# Side-chain replacements in a minibinder against a DUF2384 domain-containing protein

The target is a DUF2384 domain-containing protein from Pseudomonadota.

Target sequence: MTQDNVMAQDDRRQQVLTKAVFRAAEILGLTQAALAKVIGISAASVSRMRAGDYQLDPNGKEWELSALLVRLYRGLDAIMAGDETALRAWMRNPNSDLHKPPVELIANVTGLTQTLAYVDAYRARV

Starting binder sequence: MSKEKLENLVQFVKDSIELMEEDGVSDKLAKDVIKDLLGDPNVPFSIKDFKNISDEDLEKVFKAGKKLLNGKDLDEIVEEVLNQ

The predicted pose of the binder on its target:
């Protein structure tokens, strides 16, 4: 990667992660209000993200939280073999090992990281 | 479709895949993101012609981008895509 590509790559990185997290949230069945809580931005900002008028700040916590949510989707999609109905059901139903619905857990960083670690450990068994 | 336009698209897709792999984005999600990027009004002019890419053609260029990322020659990749 050249030095000029580093500058262009950073701009494209913002576009890429912003679109990825929104699409992952849609597939997981998160409301825009739920996504806002997960990644720590306002509901108005999520609405602007849907419209293409908002990009994640790569220096903000919203970036780190969005990357974690995208990784959670990746793990669940691998487990569920792309079954979106199963993904949404998993997110909304109480989980006997996590003791709460994952959609409630991921509303803060502790729950998001616990949920991600659970999914990562489950993938290692299968 | 010009060979040059397809080369530009495959390069764009390869660069996008590389970034998405660094961020842990799955290939399935990555294809959705690339399709969204191609439809964005801010997409680079050199690839604007691909905003209505079919899912079949998107799959072909995604695989091509993967090959380019893995070191295969761009000219060979583009010739393969043109012959599909």
């Amino acid at each position: 990667m050249t030095q000029d590509n580093v500058m262009a790559q950073d701009d494209r990185r913002q576009q890429v992660l912003t679109k990825a997290v929104f699409r992952a949230a849609e597939i997981l069945g998160l409301t825009q209000a739920a996504l806002a809580k997960v990644i720590g931005i306002s509901a108005a900002s999520v609405s602007r993200m849907r419209a293409g008028d908002y990009q994640l700040d790569p220096n903000g916590k919203e970036w780190e939280l969005s990357a974690l949510l995208v990784r959670l989707y990746r793990g669940l999609d691998a487990i569920m073999a792309g079954d979106e109905t199963a993904l949404r059901a998993w997110m909304r139903n109480p989980n006997s090992d996590l003791h709460k619905p994952p959609v409630e857990l991921i509303a803060n960083v502790t729950g998001l990281t616990q949920t991600l670690a659970y999914v990562d450990a489950y993938r290692a068994r299968v | 479709m010009s060979k040059e336009k397809l080369e530009n698209l495959v390069q764009f897709v390869k660069d996008s895949i590389e970034l998405m792999e660094e961020d842990g984005v799955s290939d399935k999600l990555a294809k959705d993101v690339i399709k969204d990027l191609l439809g964005d009004p801010n997409v680079p002019f050199s690839i604007k012609d691909f905003k209505n890419i079919s899912d079949e053609d998107l799959e072909k260029v995604f695989k091509a981008g993967k090959k380019l990322l893995n070191g295969k020659d761009l000219d060979e990749i583009v010739e393969e895509v043109l012959n599909q």

All structures and binding effects described here are predicted by computation, and none has been measured.

## 1. L19Q

The replacement L19Q, in helix 1 of the binder, ranks worse than the starting design. Leucine lies against target Q9, R12 and R13, whereas glutamine contacts R13 and V16. The long stems of arginine side chains offer a nonpolar surface, which a polar amide probably covers less well than leucine does. The starting design remains the parent, the best design so far and the one in which replacements are made.

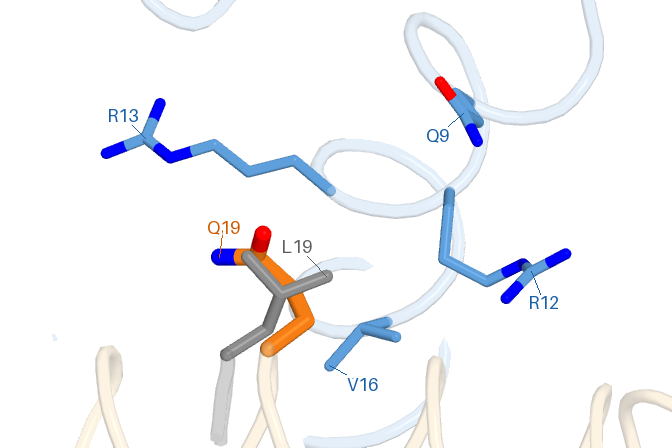
Binder L19Q, with the old side chain in gray, the new one in orange and target Q9, R12, R13 and V16 in blue. Here and below, any dashes link polar atoms that lie close in one sampled model; a bond that most other predictions lack is treated as absent in the text.

## 2. K28E

With K28E in binder helix 2, the modelled interaction gets much weaker. The parent's lysine forms a salt bridge with target D77. The glutamate design cannot be placed reliably on the target, so its contacts are unknown, but reversing the charge would be expected to turn that attraction into repulsion. K28 is retained.

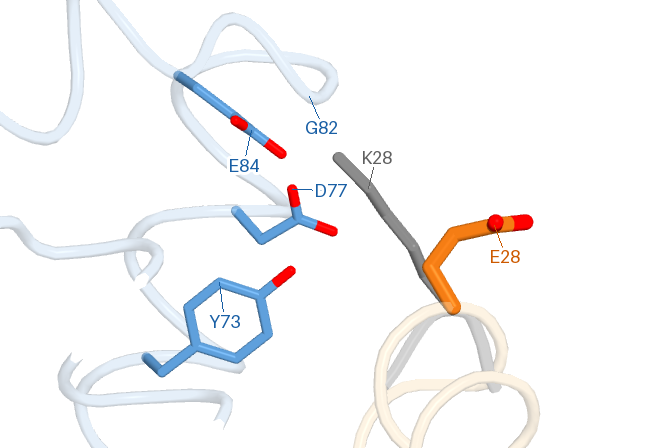
Binder K28E laid onto the parent's pose, with target Y73, D77, G82 and E84.

## 3. D32I

D32I, also in helix 2, is expected to enhance affinity greatly. Aspartate only grazes target I27, while isoleucine rests against target R23. Although an arginine might seem to call for an acidic partner, binder D36 already supplies one, and the gain plausibly comes from covering the hydrocarbon portion of R23. Isoleucine is also generally better tolerated within a helix than aspartate. This design becomes the parent.

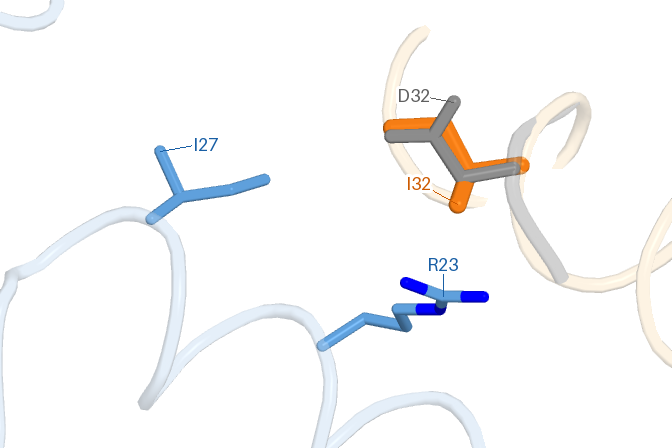
Binder D32I beside target R23 and I27.

## 4. M20A

The design carrying M20A in helix 1 ranks better than its parent. Methionine sits against target V16, which alanine hardly reaches, but binder D23 gains a contact with target W63. A smaller side chain may let the end of helix 1 settle more favorably on the target, outweighing the local loss. M20A is carried forward with D32I in the new parent.

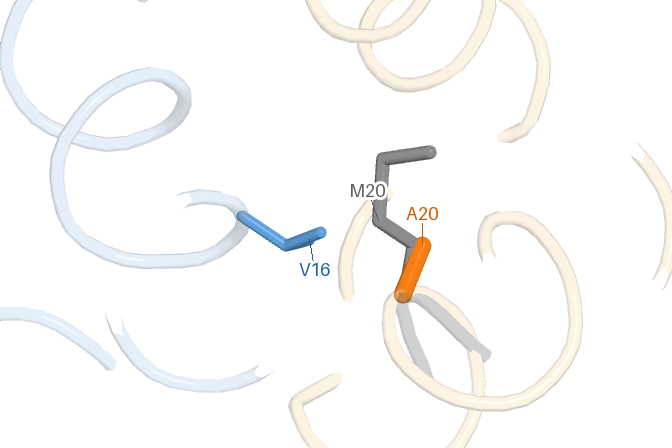
Binder M20A next to target V16.

## 5. D40E

D40E, in the loop after helix 2, leaves the ranking essentially unchanged. Both acids form a salt bridge with target K19, and the longer glutamate also lies along the lysine. The charge pairing appears to be what counts here, with little to gain from an extra methylene group. The parent keeps D40.

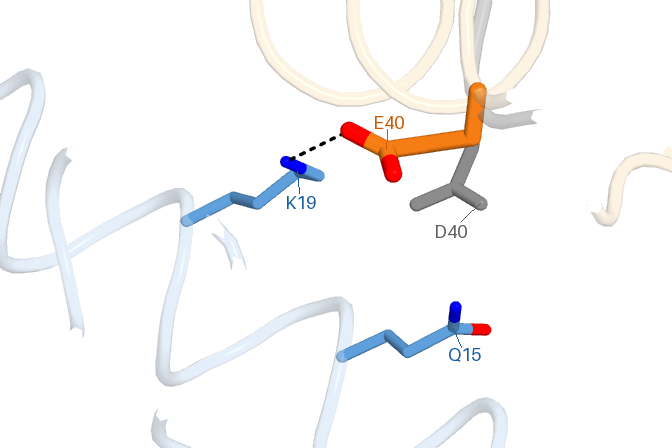
Binder D40E with target Q15 and K19.

## 6. A20L and V33A

Combining A20L in helix 1 with V33A in helix 2 makes the modelled interaction far weaker. Leucine restores contact between binder position 20 and target V16. At position 33, valine touches target V16, K19 and A20, and alanine keeps K19 and A20 but loses V16. Elsewhere, binder L29 gains contact with target A24, and binder D36 fits more closely against target R23.

Moving bulk from one helix to the other thus keeps V16 covered without preserving the ranking. Crowding at position 20, a gap at position 33 or both could be responsible, and neither replacement is kept.

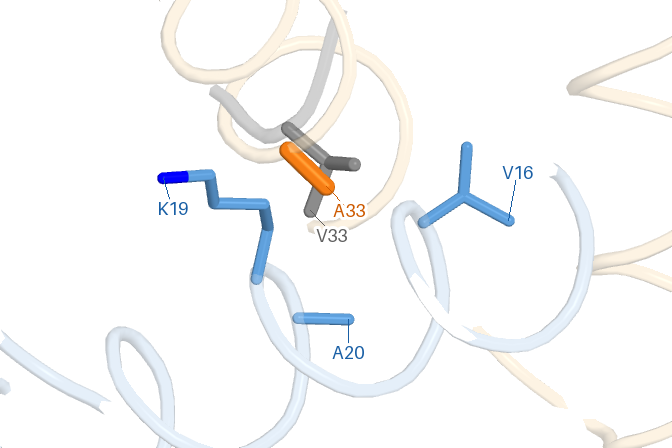
Binder V33A facing target V16, K19 and A20.

## 7. F12K and V33M

F12K in helix 1 and V33M in helix 2 together rank far worse than the parent. In the parent, F12 lies against target R12, and V33 meets target V16, K19 and A20. No dependable binding arrangement emerges for the new design. Lysine would bring a positive charge near the arginine, and methionine may be too long for the space that valine fills, but the two effects cannot be separated here. Both replacements are dropped.

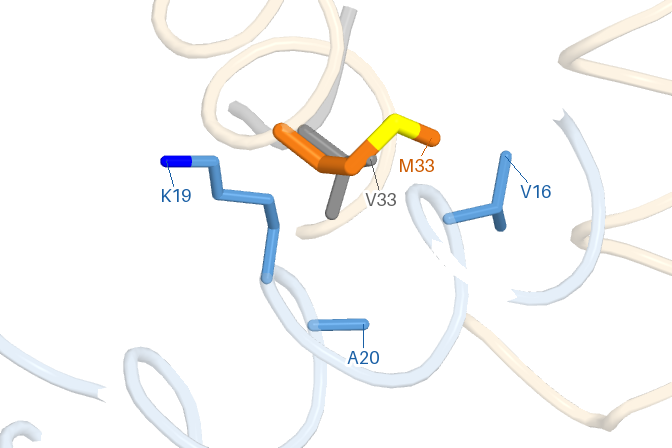
Binder V33M with target V16, K19 and A20.

## 8. L37W

The helix 2 replacement L37W is expected to reduce affinity. Leucine contacts target Q15 and K19, and tryptophan extends this reach to R12 and V16. Its neighbors lose ground, however: binder V33 no longer meets target V16, and binder D36 no longer rests on target K19. The large indole ring seems to gain its contacts at the expense of the surrounding fit, and the parent stays as it is.

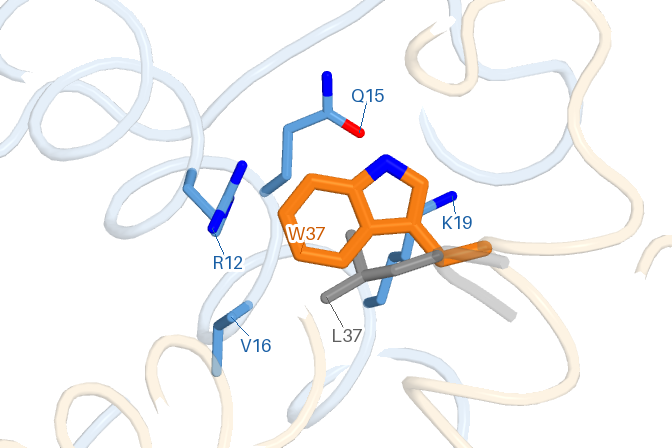
Binder L37W among target R12, Q15, V16 and K19.

## 9. V25W

When V25W is made in the loop between helices 1 and 2, the design ranks much worse. Valine fits against target A20 and V70. Tryptophan keeps these partners and adds V16 and L17, but binder D23 loses target W63 and binder S26 loses target R74. Although the patch is hydrophobic, the ring is probably too bulky to occupy it without displacing the loop. V25 is retained.

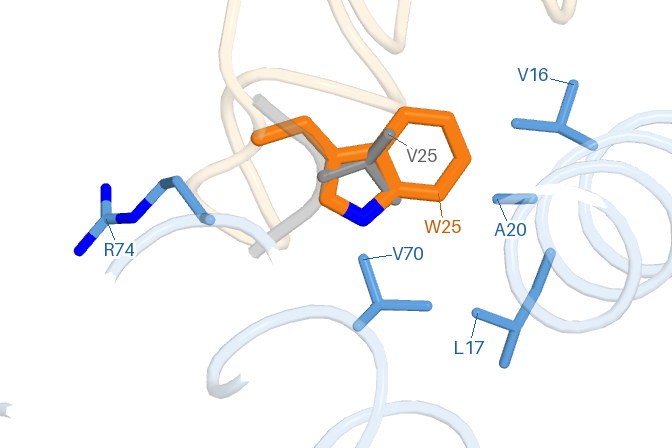
Binder V25W with target V16, L17, A20, V70 and R74.

## 10. L29F

The modelled interaction gets markedly weaker with L29F in helix 2. The parent's leucine contacts target A20, R23 and Y73, and phenylalanine also reaches A24 and I27. Binder L19 and D40 make new packing contacts with target V16 and K19, respectively. Against this, binder V25 comes away from target A20 and V70, and binder D23 from target W63. The pattern suggests that the rigid ring lifts the neighboring loop, at a cost the added contacts do not repay. The parent keeps L29.

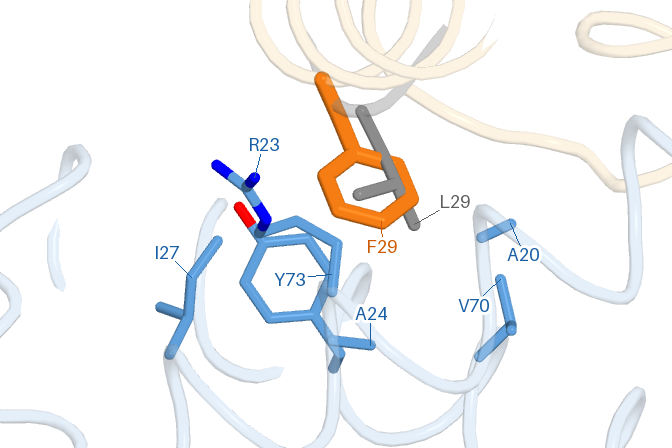
Binder L29F surrounded by target A20, R23, A24, I27, V70 and Y73.

## 11. V33W

V33W, alone in helix 2, is expected to reduce affinity sharply. Valine sits directly on the target helix at V16, K19 and A20, whereas the tryptophan design has no trustworthy placement. A likely explanation is that the two helices approach too closely here to admit an indole ring. The replacement is discarded.

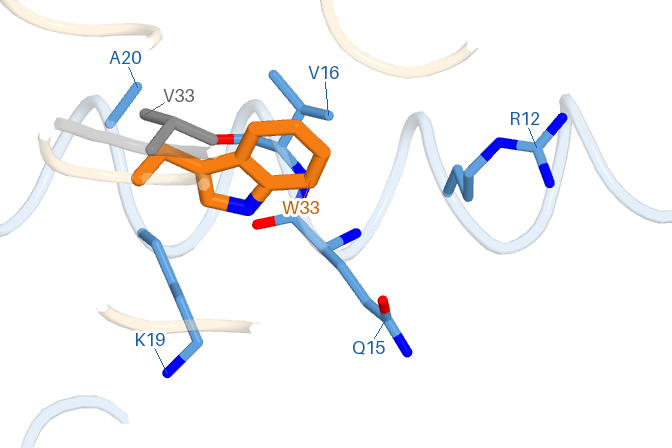
Binder V33W with target R12, Q15, V16, K19 and A20.

## 12. A20V

A20V in binder helix 1 ranks far worse than the parent. Valine makes the contact with target V16 that alanine nearly lacks, but binder D23 loses target W63 and binder V25 loses target A20. The W63 contact is also missing with methionine at this position, which supports a preference for a small side chain. Valine branches close to the backbone and may be especially hard to accommodate in this helix. Alanine stays.

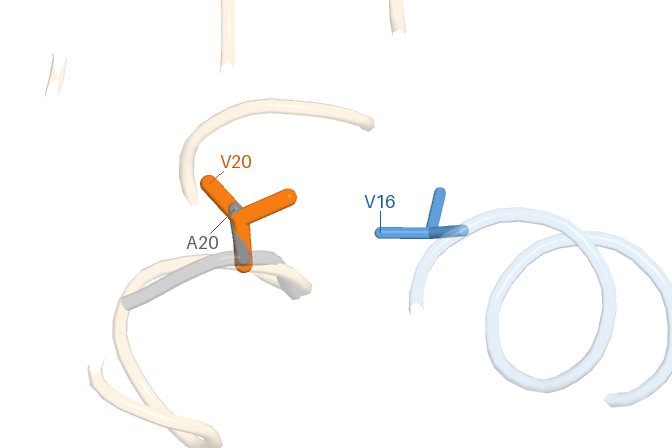
Binder A20V beside target V16.

## 13. P44R

With the loop replacement P44R, predicted affinity stays about level. Proline only brushes target R12. Arginine forms a salt bridge with target D11, and binder D40 gains packing against target K19. A charge pair on a loop may return little once the costs of shedding water and ordering a long side chain are paid. P44R is not carried forward.

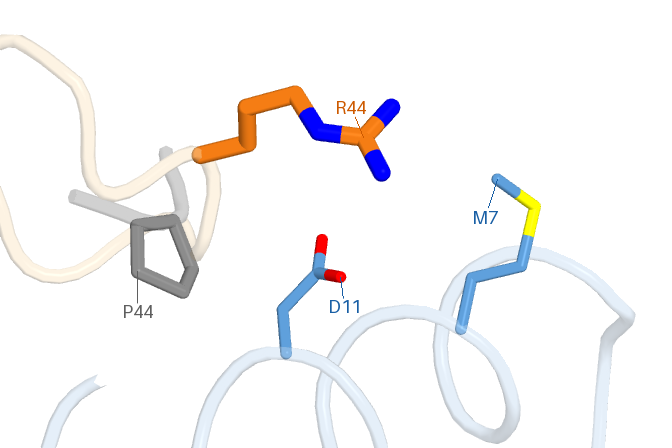
Binder P44R with target M7 and D11, the parent binder being laid onto the new pose.

## 14. D15Y

The design with D15Y in helix 1 ranks about the same as the parent. Aspartate, which pairs with target R12 in the starting model, makes only marginal contact with target Q9 in the parent. Tyrosine spreads over target V6, Q9 and R12 and hydrogen-bonds to Q9, while binder S16 gains a hydrogen bond to R12. The contacts do not explain why the ranking fails to improve. D15 is retained.

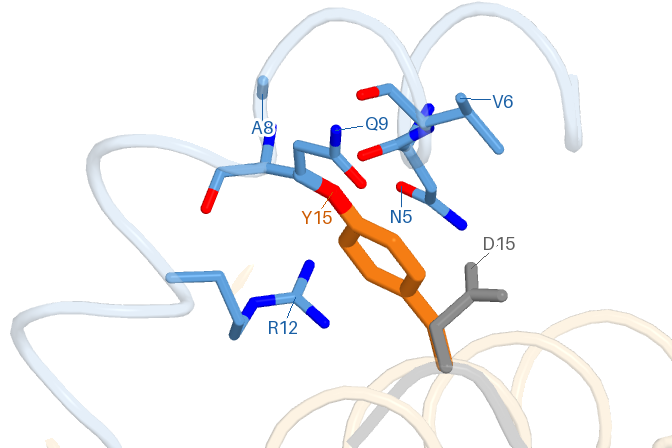
Binder D15Y near target N5, V6, A8, Q9 and R12.

## 15. L29Y and V33K

Introducing L29Y and V33K together in helix 2 greatly weakens the modelled interaction. The parent's L29 and V33 jointly cover target V16, K19, A20, R23 and Y73, but how the new design sits on the target is uncertain. Tyrosine may crowd the site as phenylalanine appears to, and lysine would put a positive charge on a nonpolar patch next to target K19. Either could contribute, and neither is kept.

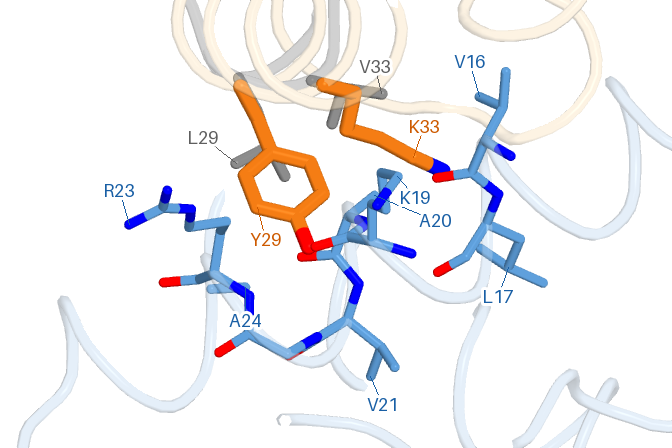
Binder L29Y and V33K laid onto the parent's pose, with target residues including V16, K19, A20, R23 and A24.

## 16. P44D

P44D has no appreciable effect on the ranking. Like proline, aspartate at this loop position scarcely meets target R12, and binder D40 again gains packing against target K19. Since proline, arginine and aspartate fare alike, position 44 appears to contribute little to the interface. The parent is unchanged.

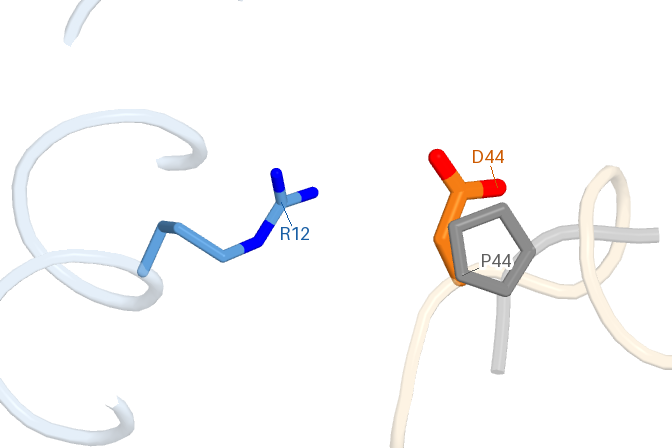
Binder P44D near target R12.

## 17. L82M

L82M, in binder helix 4, is expected to leave affinity much as it is. Neither leucine nor methionine makes a persistent contact with the target, so a neutral result is consistent with an exchange of similar hydrophobic residues outside the interface. The parent keeps L82.

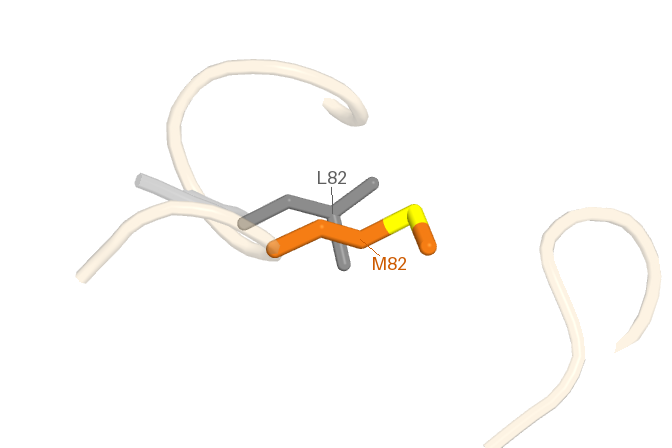
Binder L82M, with no target residue close enough to be drawn.

## 18. F12V

The modelled interaction gets weaker with F12V in helix 1. Phenylalanine lies against target R12, which the shorter valine only skims. Binder D15 and F45 pick up contacts with R12, and binder V43 with target Q15, while binder D23 loses target W63. An aromatic face is a good partner for arginine, and the rearranged contacts apparently do not make up for its removal. F12 is retained.

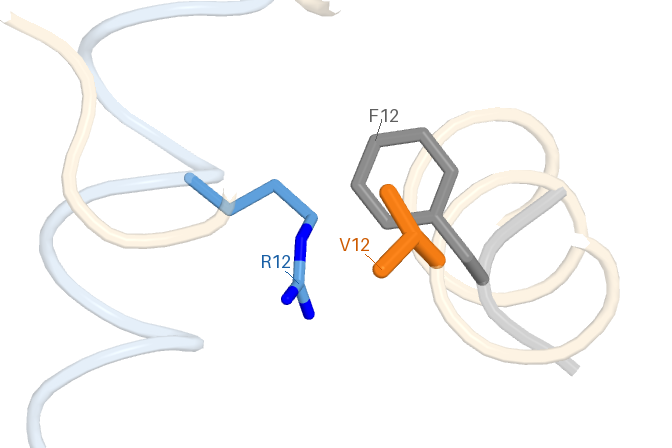
Binder F12V beside target R12.

## 19. L19F and L37Q

The pairing of L19F in helix 1 with L37Q in helix 2 ranks better than the parent. At position 19, phenylalanine keeps leucine's contacts with target R12 and R13 and adds V16. At position 37, leucine lies against target Q15 and K19, whereas glutamine hydrogen-bonds to Q15 and still rests on K19. The ring may cover the arginine stems and valine more fully, and the amide may better suit its polar surroundings. Neither replacement is tested alone, so the gain belongs to the pair, and both are carried forward.

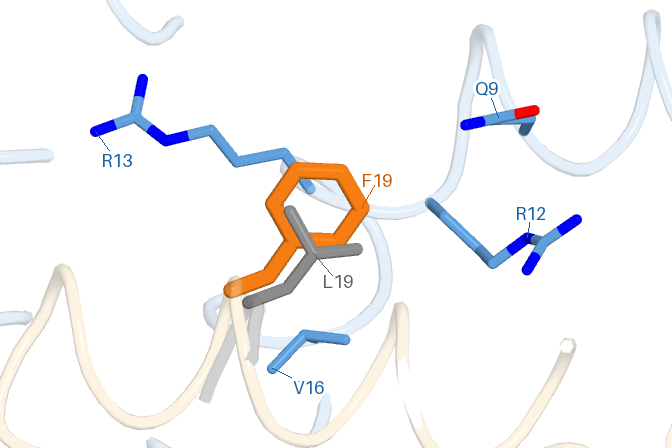
Binder L19F with target Q9, R12, R13 and V16.

## The final design and what the predictions favor

Design 19 is the best overall. It carries L19F, M20A, D32I and L37Q, ranks far better than the starting design and has a confidently predicted interface.

Final binder sequence: MSKEKLENLVQFVKDSIEFAEEDGVSDKLAKIVIKDQLGDPNVPFSIKDFKNISDEDLEKVFKAGKKLLNGKDLDEIVEEVLNQ

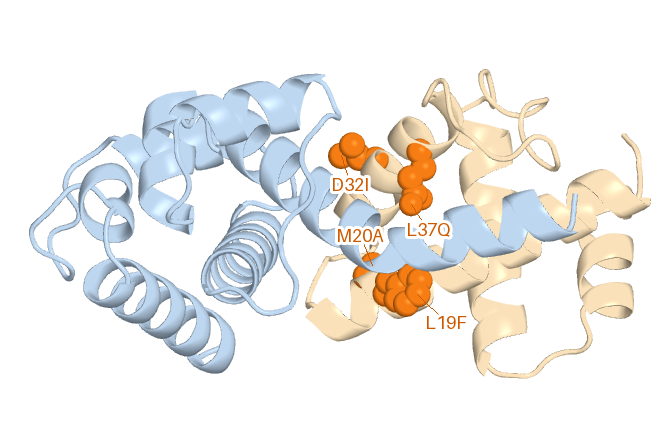
The whole final complex, with the target in pale blue, the binder in pale orange and side chains that differ from the start as orange spheres.

The predictions favor a center of moderately sized aliphatic side chains. Binder V25, L29 and V33 surround target A20 and extend to V16, V70 and Y73, while binder I32 covers target R23. At binder position 20, alanine is the best of the residues tried, probably because it lets binder D23 reach target W63. Aromatic rings fit beside target R12 and R13, with phenylalanine favored at binder position 12 and, in combination with the hydrogen-bonding Q37, at position 19.

Around this center, the models favor complementary charges. Binder D15 pairs with target R12, binder E22 and D23 with target R13, binder D36 with target R23, and binder D40 with target K19. Target D77 calls for a positive partner such as binder K28. In the loop, the backbone of binder G24 hydrogen-bonds to target R74, and binder S26 lies against the same residue.

The changes to avoid are charge reversal at binder position 28, aromatic bulk at 25, 29, 33 or 37, enlargement at 20, glutamine at 19 and loss of the ring at 12. The replacements tried at 15, 40, 44 and 82 make little difference. A larger side chain often touches more of this target yet ranks worse, so the predictions favor added contact chiefly where the neighboring residues, especially binder D23 to S26, keep their own.